# Design review: a minibinder against a Roadblock/LAMTOR2 domain

The target is a Roadblock/LAMTOR2 domain-containing protein from a candidate division TA06 bacterium.

Target sequence, possibly one domain of the protein: MINYEEKLNKLLDKISGSVLVSIVGTDGMGLAHVKKDDSIDIEKMDADVTSIILNSDKVAKSRDKGNLMEMFFTTGYSTYIIIPINELYFVYLIVEGENQNLGLARYELHKTVVEIEESLK

Starting binder sequence: MSEEEKELYEIAKKIIEKYAKEKNLELLSYEVDPQPPNENEEKYDLDVVPRERGGIITADLVFSVESEVSGKIYNIYIFIPARKKQ

Co-folded model of the target and the binder:
């Protein structure tokens, strides 16, 4: 049995400025998360990010140029990285601060996905 | 583009080319992101995380290099979407 919270904690420890990582069902229901910012409403965040990835997936599929593999966007203070795991689950990560390492964050998040995807069928 | 950026991108292109040839891949694009490591970051010889979804193969590659221009260490992150050659 995989301890998702333990893996997610290890992921956040590798990424400076990380504040939230969450594994979410495509129905908007959270499976596991680790947050460092207690002000985050995880249920609302999971639902909002679910809406984003579902619409993005529709755009990708409409072009017949391959499935959505990853997406990321930056606000004034935060970068969101969203990666589909399979048809039922996705993961997202939020990184904040001035010295964000997007390359590291994307790499480590993909590595975590590979480690957990077999257990999330 | 600075002289150092050109150096780092040329190094990355060689690795991308070698990887694509070894795995018999047709590259659709590639992305290169050289980053100075922070204090707790690993040093890499070459690490690869491949995935496949919907007939597209992706790979994340990372390796560490010392720039001859500056003497600084960089971790170079690479993202490759590709297809298998027939």
């Amino acid at each position: 049995m995989i301890n998702y919270e333990e893996k997610l904690n290890k992921l956040l420890d590798k990424i400076s400025g990380s504040v939230l990582v969450s594994i979410v069902g495509t129905d908007g229901m959270g499976l596991a998360h680790v947050k460092k910012d207690d002000s985050i409403d995880i249920e609302k965040m999971d639902a909002d990010v679910t809406s984003i990835i579902l619409n993005s997936d529709k755009v990708a599929k409409s072009r017949d140029k391959g499935n959505l593999m990853e997406m990321f966007f930056t606000t004034g203070y935060s970068t969101y990285i969203i990666i589909p795991i399979n048809e039922l689950y996705f993961v997202y990560l939020i990184v904040e601060g001035e010295n964000q390492n997007l390359g590291l964050a994307r790499y480590e998040l993909h590595k975590t996905v590979v480690e957990i995807e077999e257990s999330l069928k | 583009m600075s002289e150092e950026e050109k150096e780092l991108y040329e190094i990355a292109k060689k690795i991308i080319e070698k990887y694509a040839k070894e795995k018999n891949l047709e590259l659709l694009s590639y992305e290169v992101d050289p980053q100075p490591p922070n204090e707790n970051e690993e040093k890499y010889d070459l690490d690869v995380v491949p995935r496949e979804r919907g007939g597209i193969i992706t790979a994340d590659l990372v390796f560490s290099v010392e720039s001859e221009v500056s003497g600084k260490i960089y971790n170079i992150y690479i993202f490759i979407p590709a297809r298998k050659k027939q």

All structures and all effects of substitutions described here are computed predictions, not measurements.

## The third strand and its neighbors

Checked in silico, threonine in place of the binder's Arg51 looks like a large downgrade. Arg51, on the third strand, donates hydrogen bonds to the backbone of the target's Pro84 and Ile85, lies against Val113 and Val114, and forms a salt bridge with Glu117. It thus ties a target strand and helix to the binder. Threonine is short and uncharged, so it probably cannot span this site. The variant yields no reliable binding pose, so its contacts cannot be read.

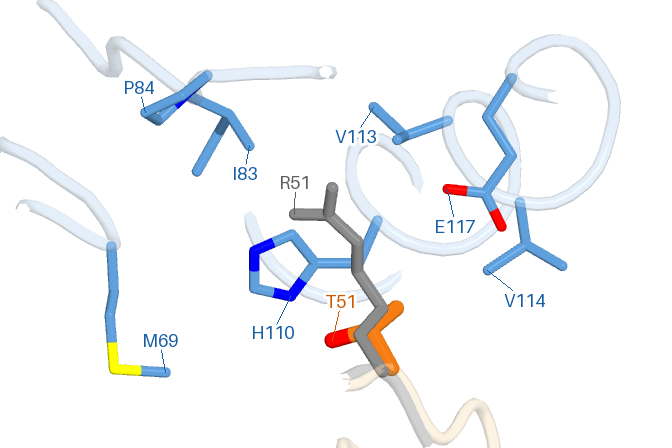
Threonine in place of Arg51 near the target's Pro84, Val113, Val114 and Glu117, with the old side chain gray, the new one orange and target residues blue. Each close-up shows one of several predicted models, with close polar atoms joined by dashes; a bond that most other predictions lack is treated as absent in the text.

The binder is altered by asparagine in place of both Asp47 and Asp60, and its predicted grip tightens. On the third strand, residue 47 keeps its hydrogen bond to the target's Tyr107 but stops packing against it. On the fourth, residue 60 still rests on the target's His110 but loses its hydrogen bond there. These losses do not explain a gain. Neutral amides may cost less to shield from water than carboxylates, though this variant cannot divide the credit. Both substitutions are carried forward.

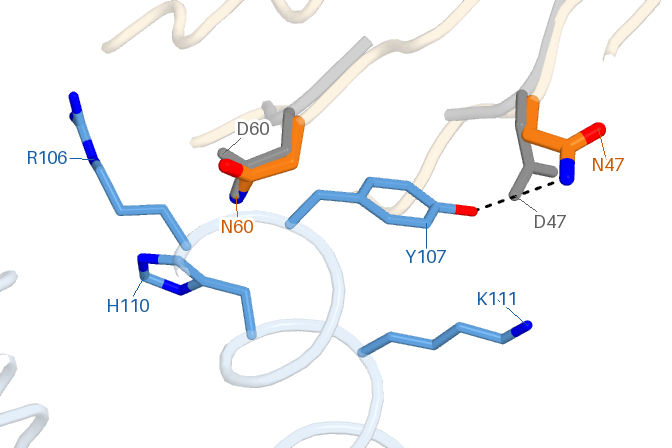
Asparagine in place of Asp47 and Asp60, with the target's Arg106, Tyr107, His110 and Lys111.

With threonine in place of Gln35, on the binder's second strand, the complex is predicted to be more stable. Either side chain sits against Asn101 in a target loop, so the contacts offer no clear reason. Threonine favors strands and has less freedom to lose on binding, which may help. Thr35 joins the best design so far.

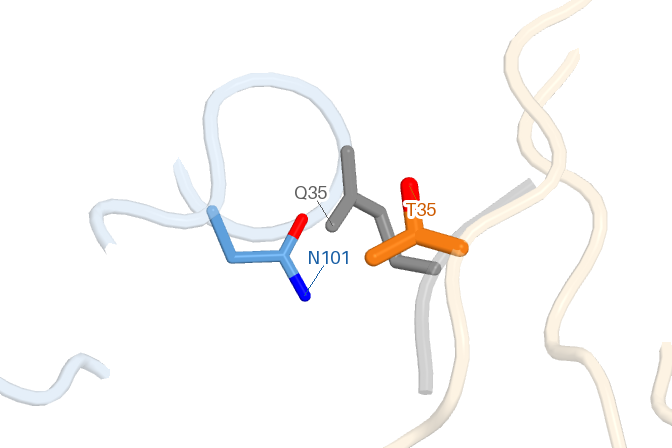
Threonine in place of Gln35, beside the target's Asn101.

When it comes to restoring aspartate in place of the binder's Asn47, predicted binding gets worse. The hydrogen bond to the target's Tyr107 gives way to a glancing contact, and elsewhere the binder's Pro81 loses touch with the target's Met69. This reversal isolates one half of the earlier pair and suggests that the neutral amide suits position 47. It leaves the value of Asn60 open. Asn47 stays.

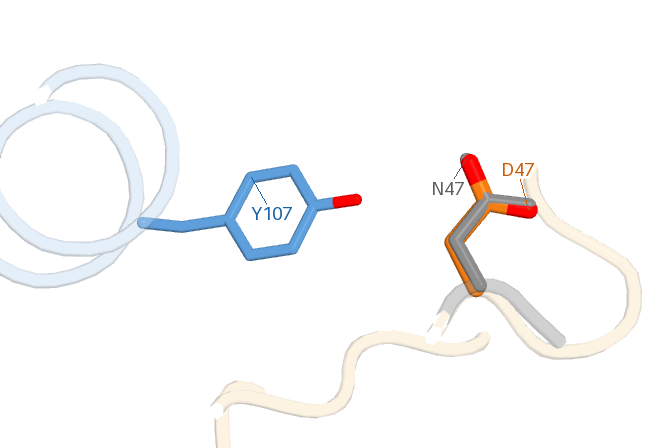
Aspartate in place of Asn47, beside the target's Tyr107.

## Facing the target's Val113 and Val114

Against the best design so far, the variant with methionine in place of Arg51 loses heavily on predicted affinity. Methionine preserves the packing on the target's Val113 and Val114, but not the salt bridge or backbone hydrogen bonds. The binder's Arg53 takes over the bonds to the target's Pro84 and Ile85, giving up its own to the Leu68 backbone. That rearrangement apparently falls well short of replacing Arg51.

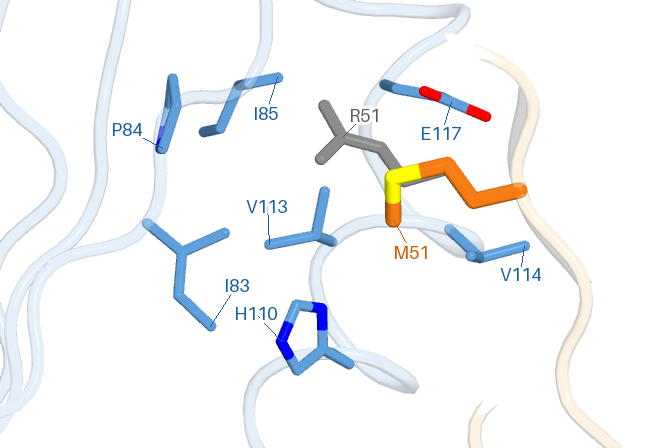
Methionine in place of Arg51, with the target's Pro84, Ile85, Val113, Val114 and Glu117.

Lysine in place of the binder's Arg51 looks like a downgrade in silico. It retains the valine packing, the salt bridge with the target's Glu117 and the hydrogen bond to the Ile85 backbone, but misses Pro84. The retained charge probably explains why the loss is smaller than with methionine. Arginine's broad guanidinium group seems better able to reach neighboring carbonyls than lysine's compact amine.

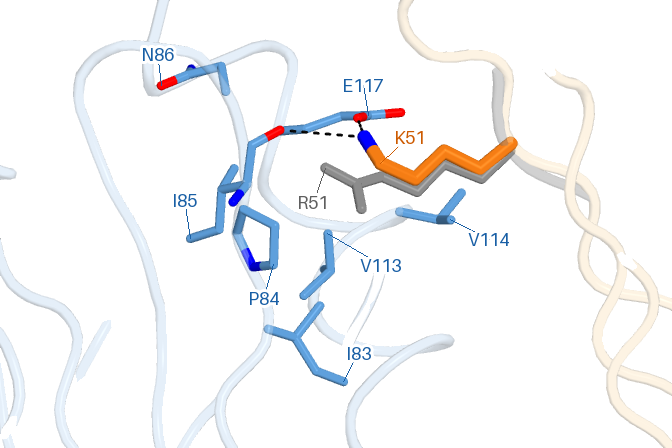
Lysine in place of Arg51, with the target's Pro84, Ile85, Val113, Val114 and Glu117.

The binder is altered by phenylalanine in place of Arg51, and its modelled grip loosens sharply. The ring lies against the target's Val113, Val114 and Glu117, yet can neither pair with the glutamate's charge nor donate hydrogen bonds to the backbone. As with methionine, covering the nonpolar surface appears insufficient. Arg51 is retained.

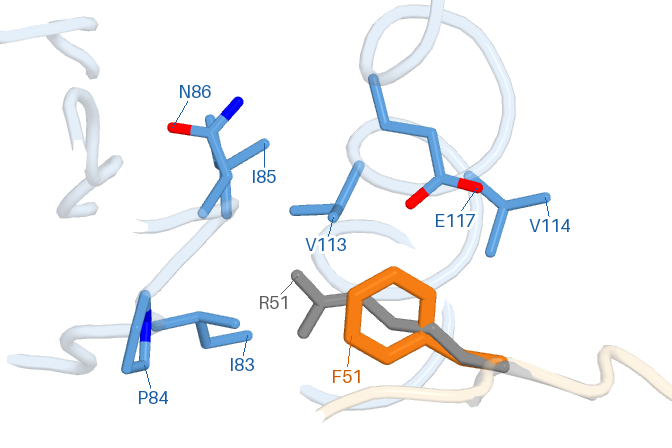
Phenylalanine in place of Arg51, with the target's Pro84, Ile85, Val113, Val114 and Glu117.

With isoleucine in place of Val49, also on the binder's third strand, the computed complex is less stable. Both residues nestle against Tyr107, Lys111 and Val114 of the target helix. The unchanged partners do not explain the loss, although the extra carbon may crowd a space that valine already fills. Val49 remains.

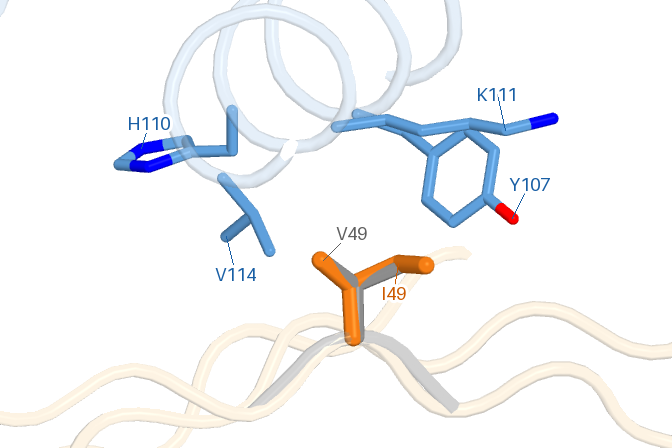
Isoleucine in place of Val49, with the target's Tyr107, His110, Lys111 and Val114.

## Around the target's Leu104 and Tyr107

As for isoleucine in place of Glu41 together with glutamine in place of Glu42, both in a binder loop, predicted binding gets worse. Glu41 hydrogen-bonds to the target's Asn101 and leans on Leu104, whereas Ile41 makes no lasting contact. Neither residue at position 42 holds the target steadily in this comparison. The lost Glu41 contacts are a plausible cause, but the substitutions are not tested separately, and neither is kept.

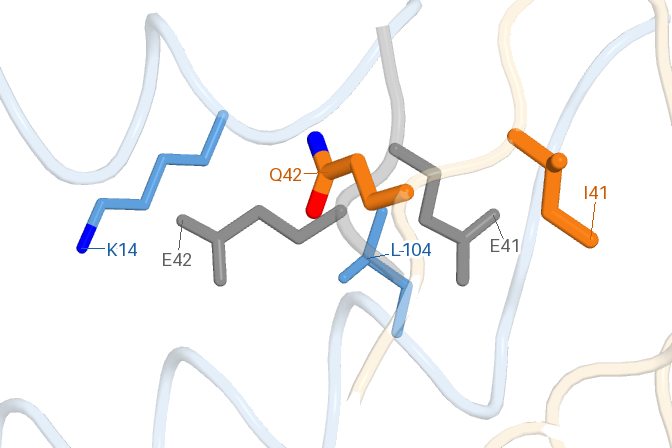
Isoleucine in place of Glu41 and glutamine in place of Glu42, with the old binder laid onto the new pose and the target's Lys14 and Leu104 drawn.

Compared with the best design so far, the variant with serine in place of Val62 loses by a wide margin on predicted affinity. This fourth-strand residue meets the target's Tyr107 in either form, but serine offers the ring a smaller, more polar surface. The binder's Glu41 also lets go of the target's Asn101 and Leu104, while its Asp33 gains packing on the target's Gly103. Val62 may therefore help seat this whole region, and it stays.

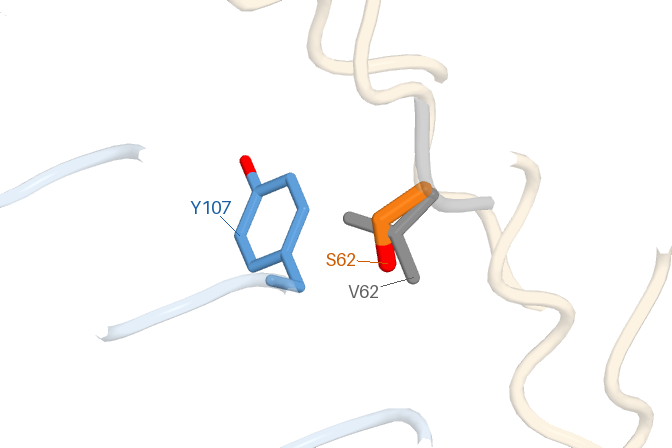
Serine in place of Val62, beside the target's Tyr107.

## The binder's sheet and the target's Met69 loop

Checked in silico, alanine in place of the binder's Pro50 looks like an upgrade. Both residues only graze the target's Val114, so direct contact does not account for it. Proline lacks a backbone amide hydrogen and restricts strand geometry. Alanine may let the third strand settle better between Val49 and Arg51, which both engage the target. Ala50 is carried forward.

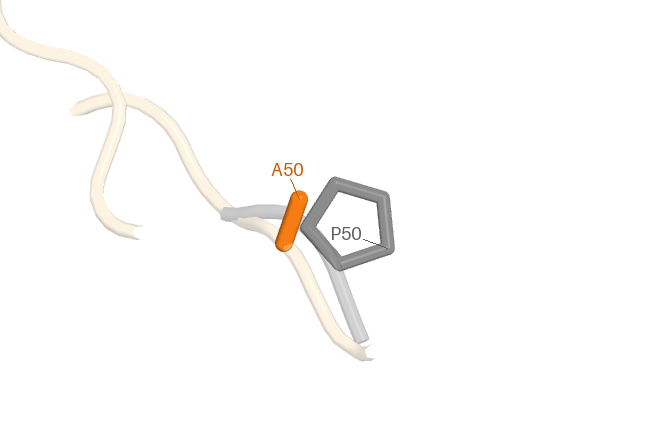
Alanine in place of Pro50, with no target residue close enough to be drawn.

The binder is altered by aspartate in place of Glu31 and valine in place of Phe79, and its predicted grip becomes much looser. On the second strand, Asp31 keeps the salt bridge with the target's Arg106 and no longer sits close to the like charge of Glu70. On the fifth, Phe79 rests against the target's Met69 and Glu70, whereas valine only brushes these and Arg106. Lost ring packing is a likely contributor, though the shorter acid could also matter. Both substitutions are dropped.

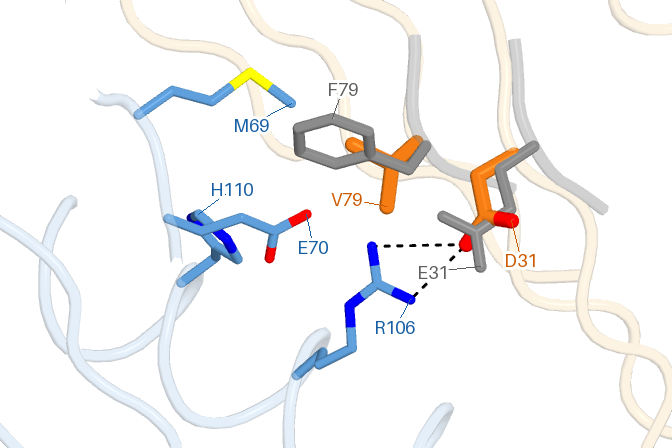
Aspartate in place of Glu31 and valine in place of Phe79, with the target's Met69, Glu70, Arg106 and His110.

With arginine in place of Tyr44 and isoleucine in place of Phe79, the modelled complex is far less stable. The binder's loop residue Tyr44 skims the target's Leu104, Tyr107 and Glu108, while Arg44 forms a salt bridge with Glu108. Ile79 loses the packing on the target's Met69 and only grazes Glu70 and Arg106. The binder's Asn60 gains contact with Tyr107, but its Val49 comes away from Tyr107 and Val114. The new salt bridge does not rescue the pair, and the loss cannot be assigned to either substitution. Neither is adopted.

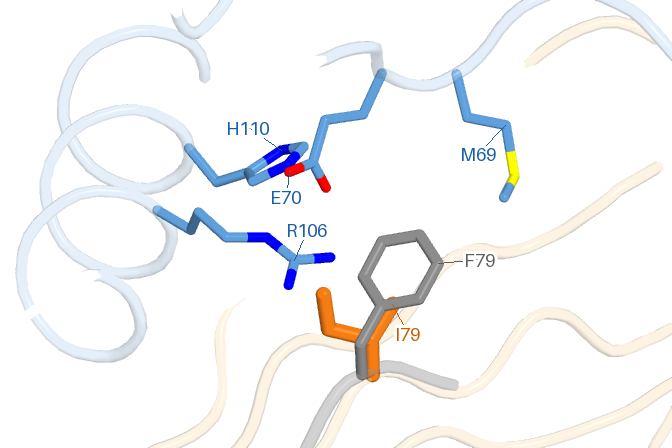
Isoleucine in place of Phe79, with the target's Met69, Glu70, Arg106 and His110.

When it comes to alanine in place of Glu31 plus phenylalanine in place of Ala50, predicted binding gets far worse. No dependable pose emerges. Alanine cannot form Glu31's salt bridge with the target's Arg106, and a bulky ring at position 50 might disturb the binder's third strand. Either could be responsible, and the best design so far is unchanged.

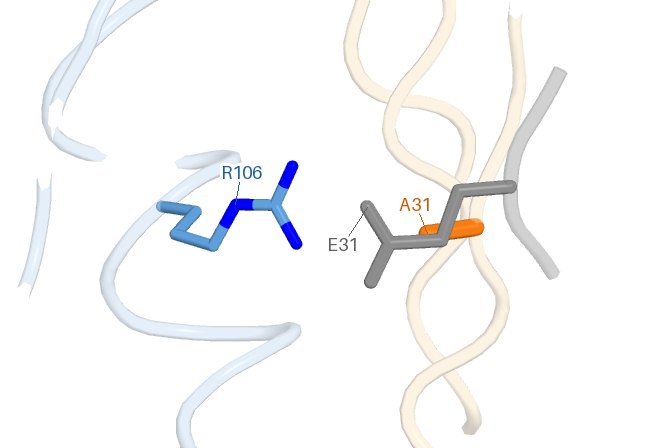
Alanine in place of Glu31 near the target's Arg106, with the variant laid onto the earlier design's pose.

## Along the target helix

Against the best design so far, the variant with phenylalanine in place of Tyr77 loses on predicted affinity. Either ring, projecting from the binder's fifth strand, covers the target's Gly103, Leu104 and Tyr107. The variant even adds a hydrogen bond from the binder's Thr35 to the target's Asn101, and a salt bridge from its Arg53 to the target's Glu87. The contacts thus leave the preference for the hydroxyl unexplained. Tyr77 stays.

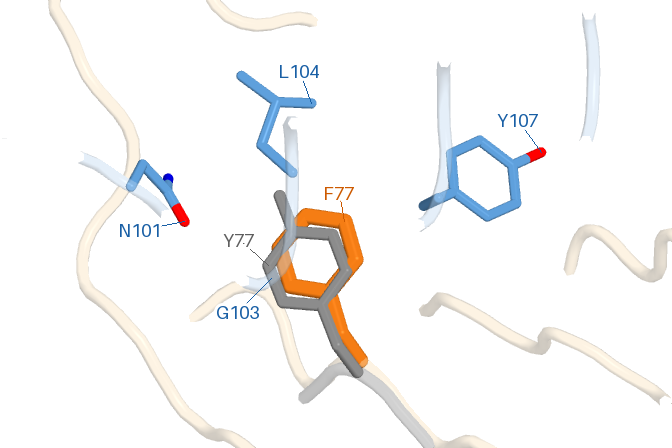
Phenylalanine in place of Tyr77, with the target's Asn101, Gly103, Leu104 and Tyr107.

Glutamine in place of Glu31, combined with valine in place of Pro81, looks like a downgrade in silico. Gln31 removes the like-charge pairing with the target's Glu70 but reduces the Arg106 salt bridge to a hydrogen bond. On the binder's fifth strand, Val81 gives up proline's contact with the target's Met69. The binder's Phe79 shifts from Met69 to His110, and its Arg53 releases the target's Leu68 backbone and Pro84. Weaker charge pairing and a looser hold on the Met69 loop could both contribute. Neither substitution is kept.

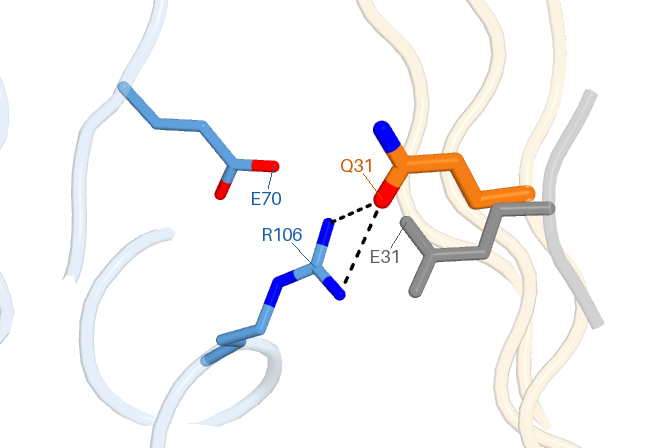
Glutamine in place of Glu31, with the target's Glu70 and Arg106.

The binder, now carrying Ala50, is again altered by lysine in place of Arg51, and its predicted grip loosens. Lysine still reaches the target's Ile85 backbone, Val113, Val114 and Glu117, and again lacks the hydrogen bond to Pro84. The preference for arginine holds with either proline or alanine next door.

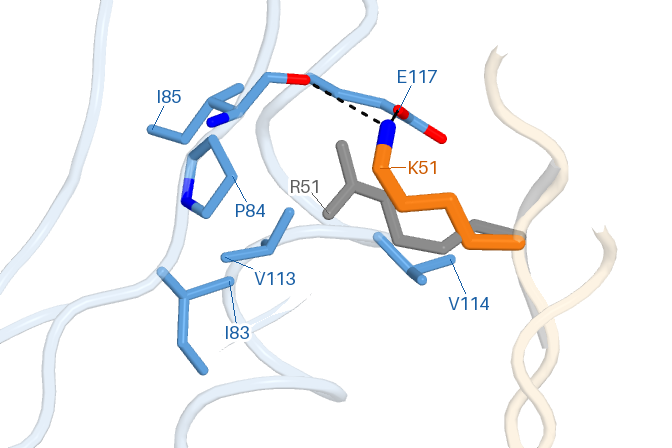
Lysine in place of Arg51, with the target's Ile83, Pro84, Ile85, Val113, Val114 and Glu117.

With asparagine in place of the binder's Tyr44, the complex is predicted to be much less stable. Tyrosine's light contacts with the target's Leu104, Tyr107 and Glu108 disappear, while the binder's Asn60 gains packing on Tyr107. Such faint contacts hardly explain so large a loss. The ring may support the binder's loop or shelter the edge of the interface. Tyr44 is retained.

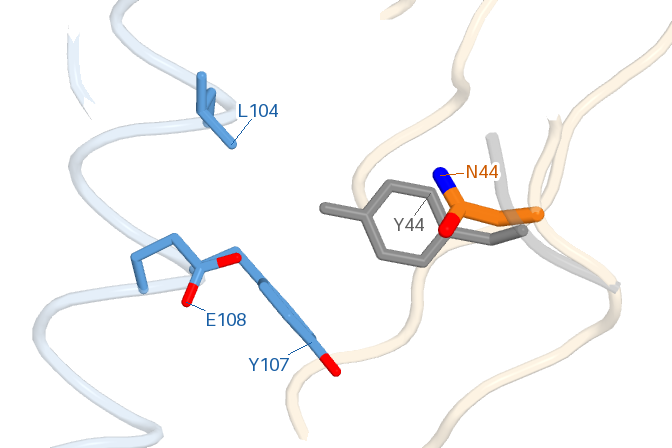
Asparagine in place of Tyr44, with the target's Leu104, Tyr107 and Glu108.

## What this target wants from a binder

The best design overall carries Thr35, Asn47, Ala50 and Asn60. It is predicted to bind far better than the starting binder, with a confidently modelled interface.

Final binder sequence: MSEEEKELYEIAKKIIEKYAKEKNLELLSYEVDPTPPNENEEKYDLNVVARERGGIITANLVFSVESEVSGKIYNIYIFIPARKKQ

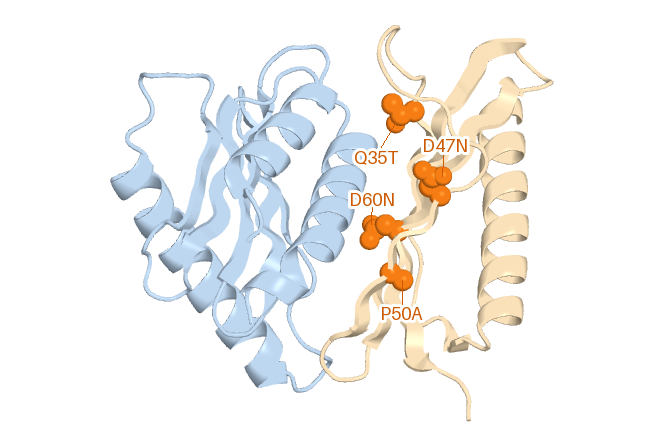
The whole final complex, with the target pale blue, the binder pale orange and the side chains that differ from the start as orange spheres.

The predictions favor a binder sheet laid along the target helix from Gly103 to Glu117, reaching also to the Pro84 strand and the Met69 loop. The clearest requirement is arginine at binder position 51, where length, positive charge and backbone hydrogen bonding come together. Lysine falls short, and the uncharged replacements tried fare far worse.

Around the target's Tyr107, the predictions favor valine at binder positions 49 and 62, and tyrosine at 44 and 77. Even conservative changes, such as isoleucine at 49 or phenylalanine at 77, lower predicted binding. It also looks prudent to keep the binder's Glu31 facing the target's Arg106, Glu41 facing Asn101, and Phe79 and Pro81 on Met69, although these are tested only in paired substitutions.

The predicted gains come from modest changes that add no direct contacts of their own: threonine at 35, alanine instead of proline at 50, and neutral asparagine at 47, with Asn60 untested alone. The things to avoid are stripping the charge from position 51, putting serine at 62 or asparagine at 44, and trusting a new salt bridge or hydrogen bond by itself as a sign of a better design.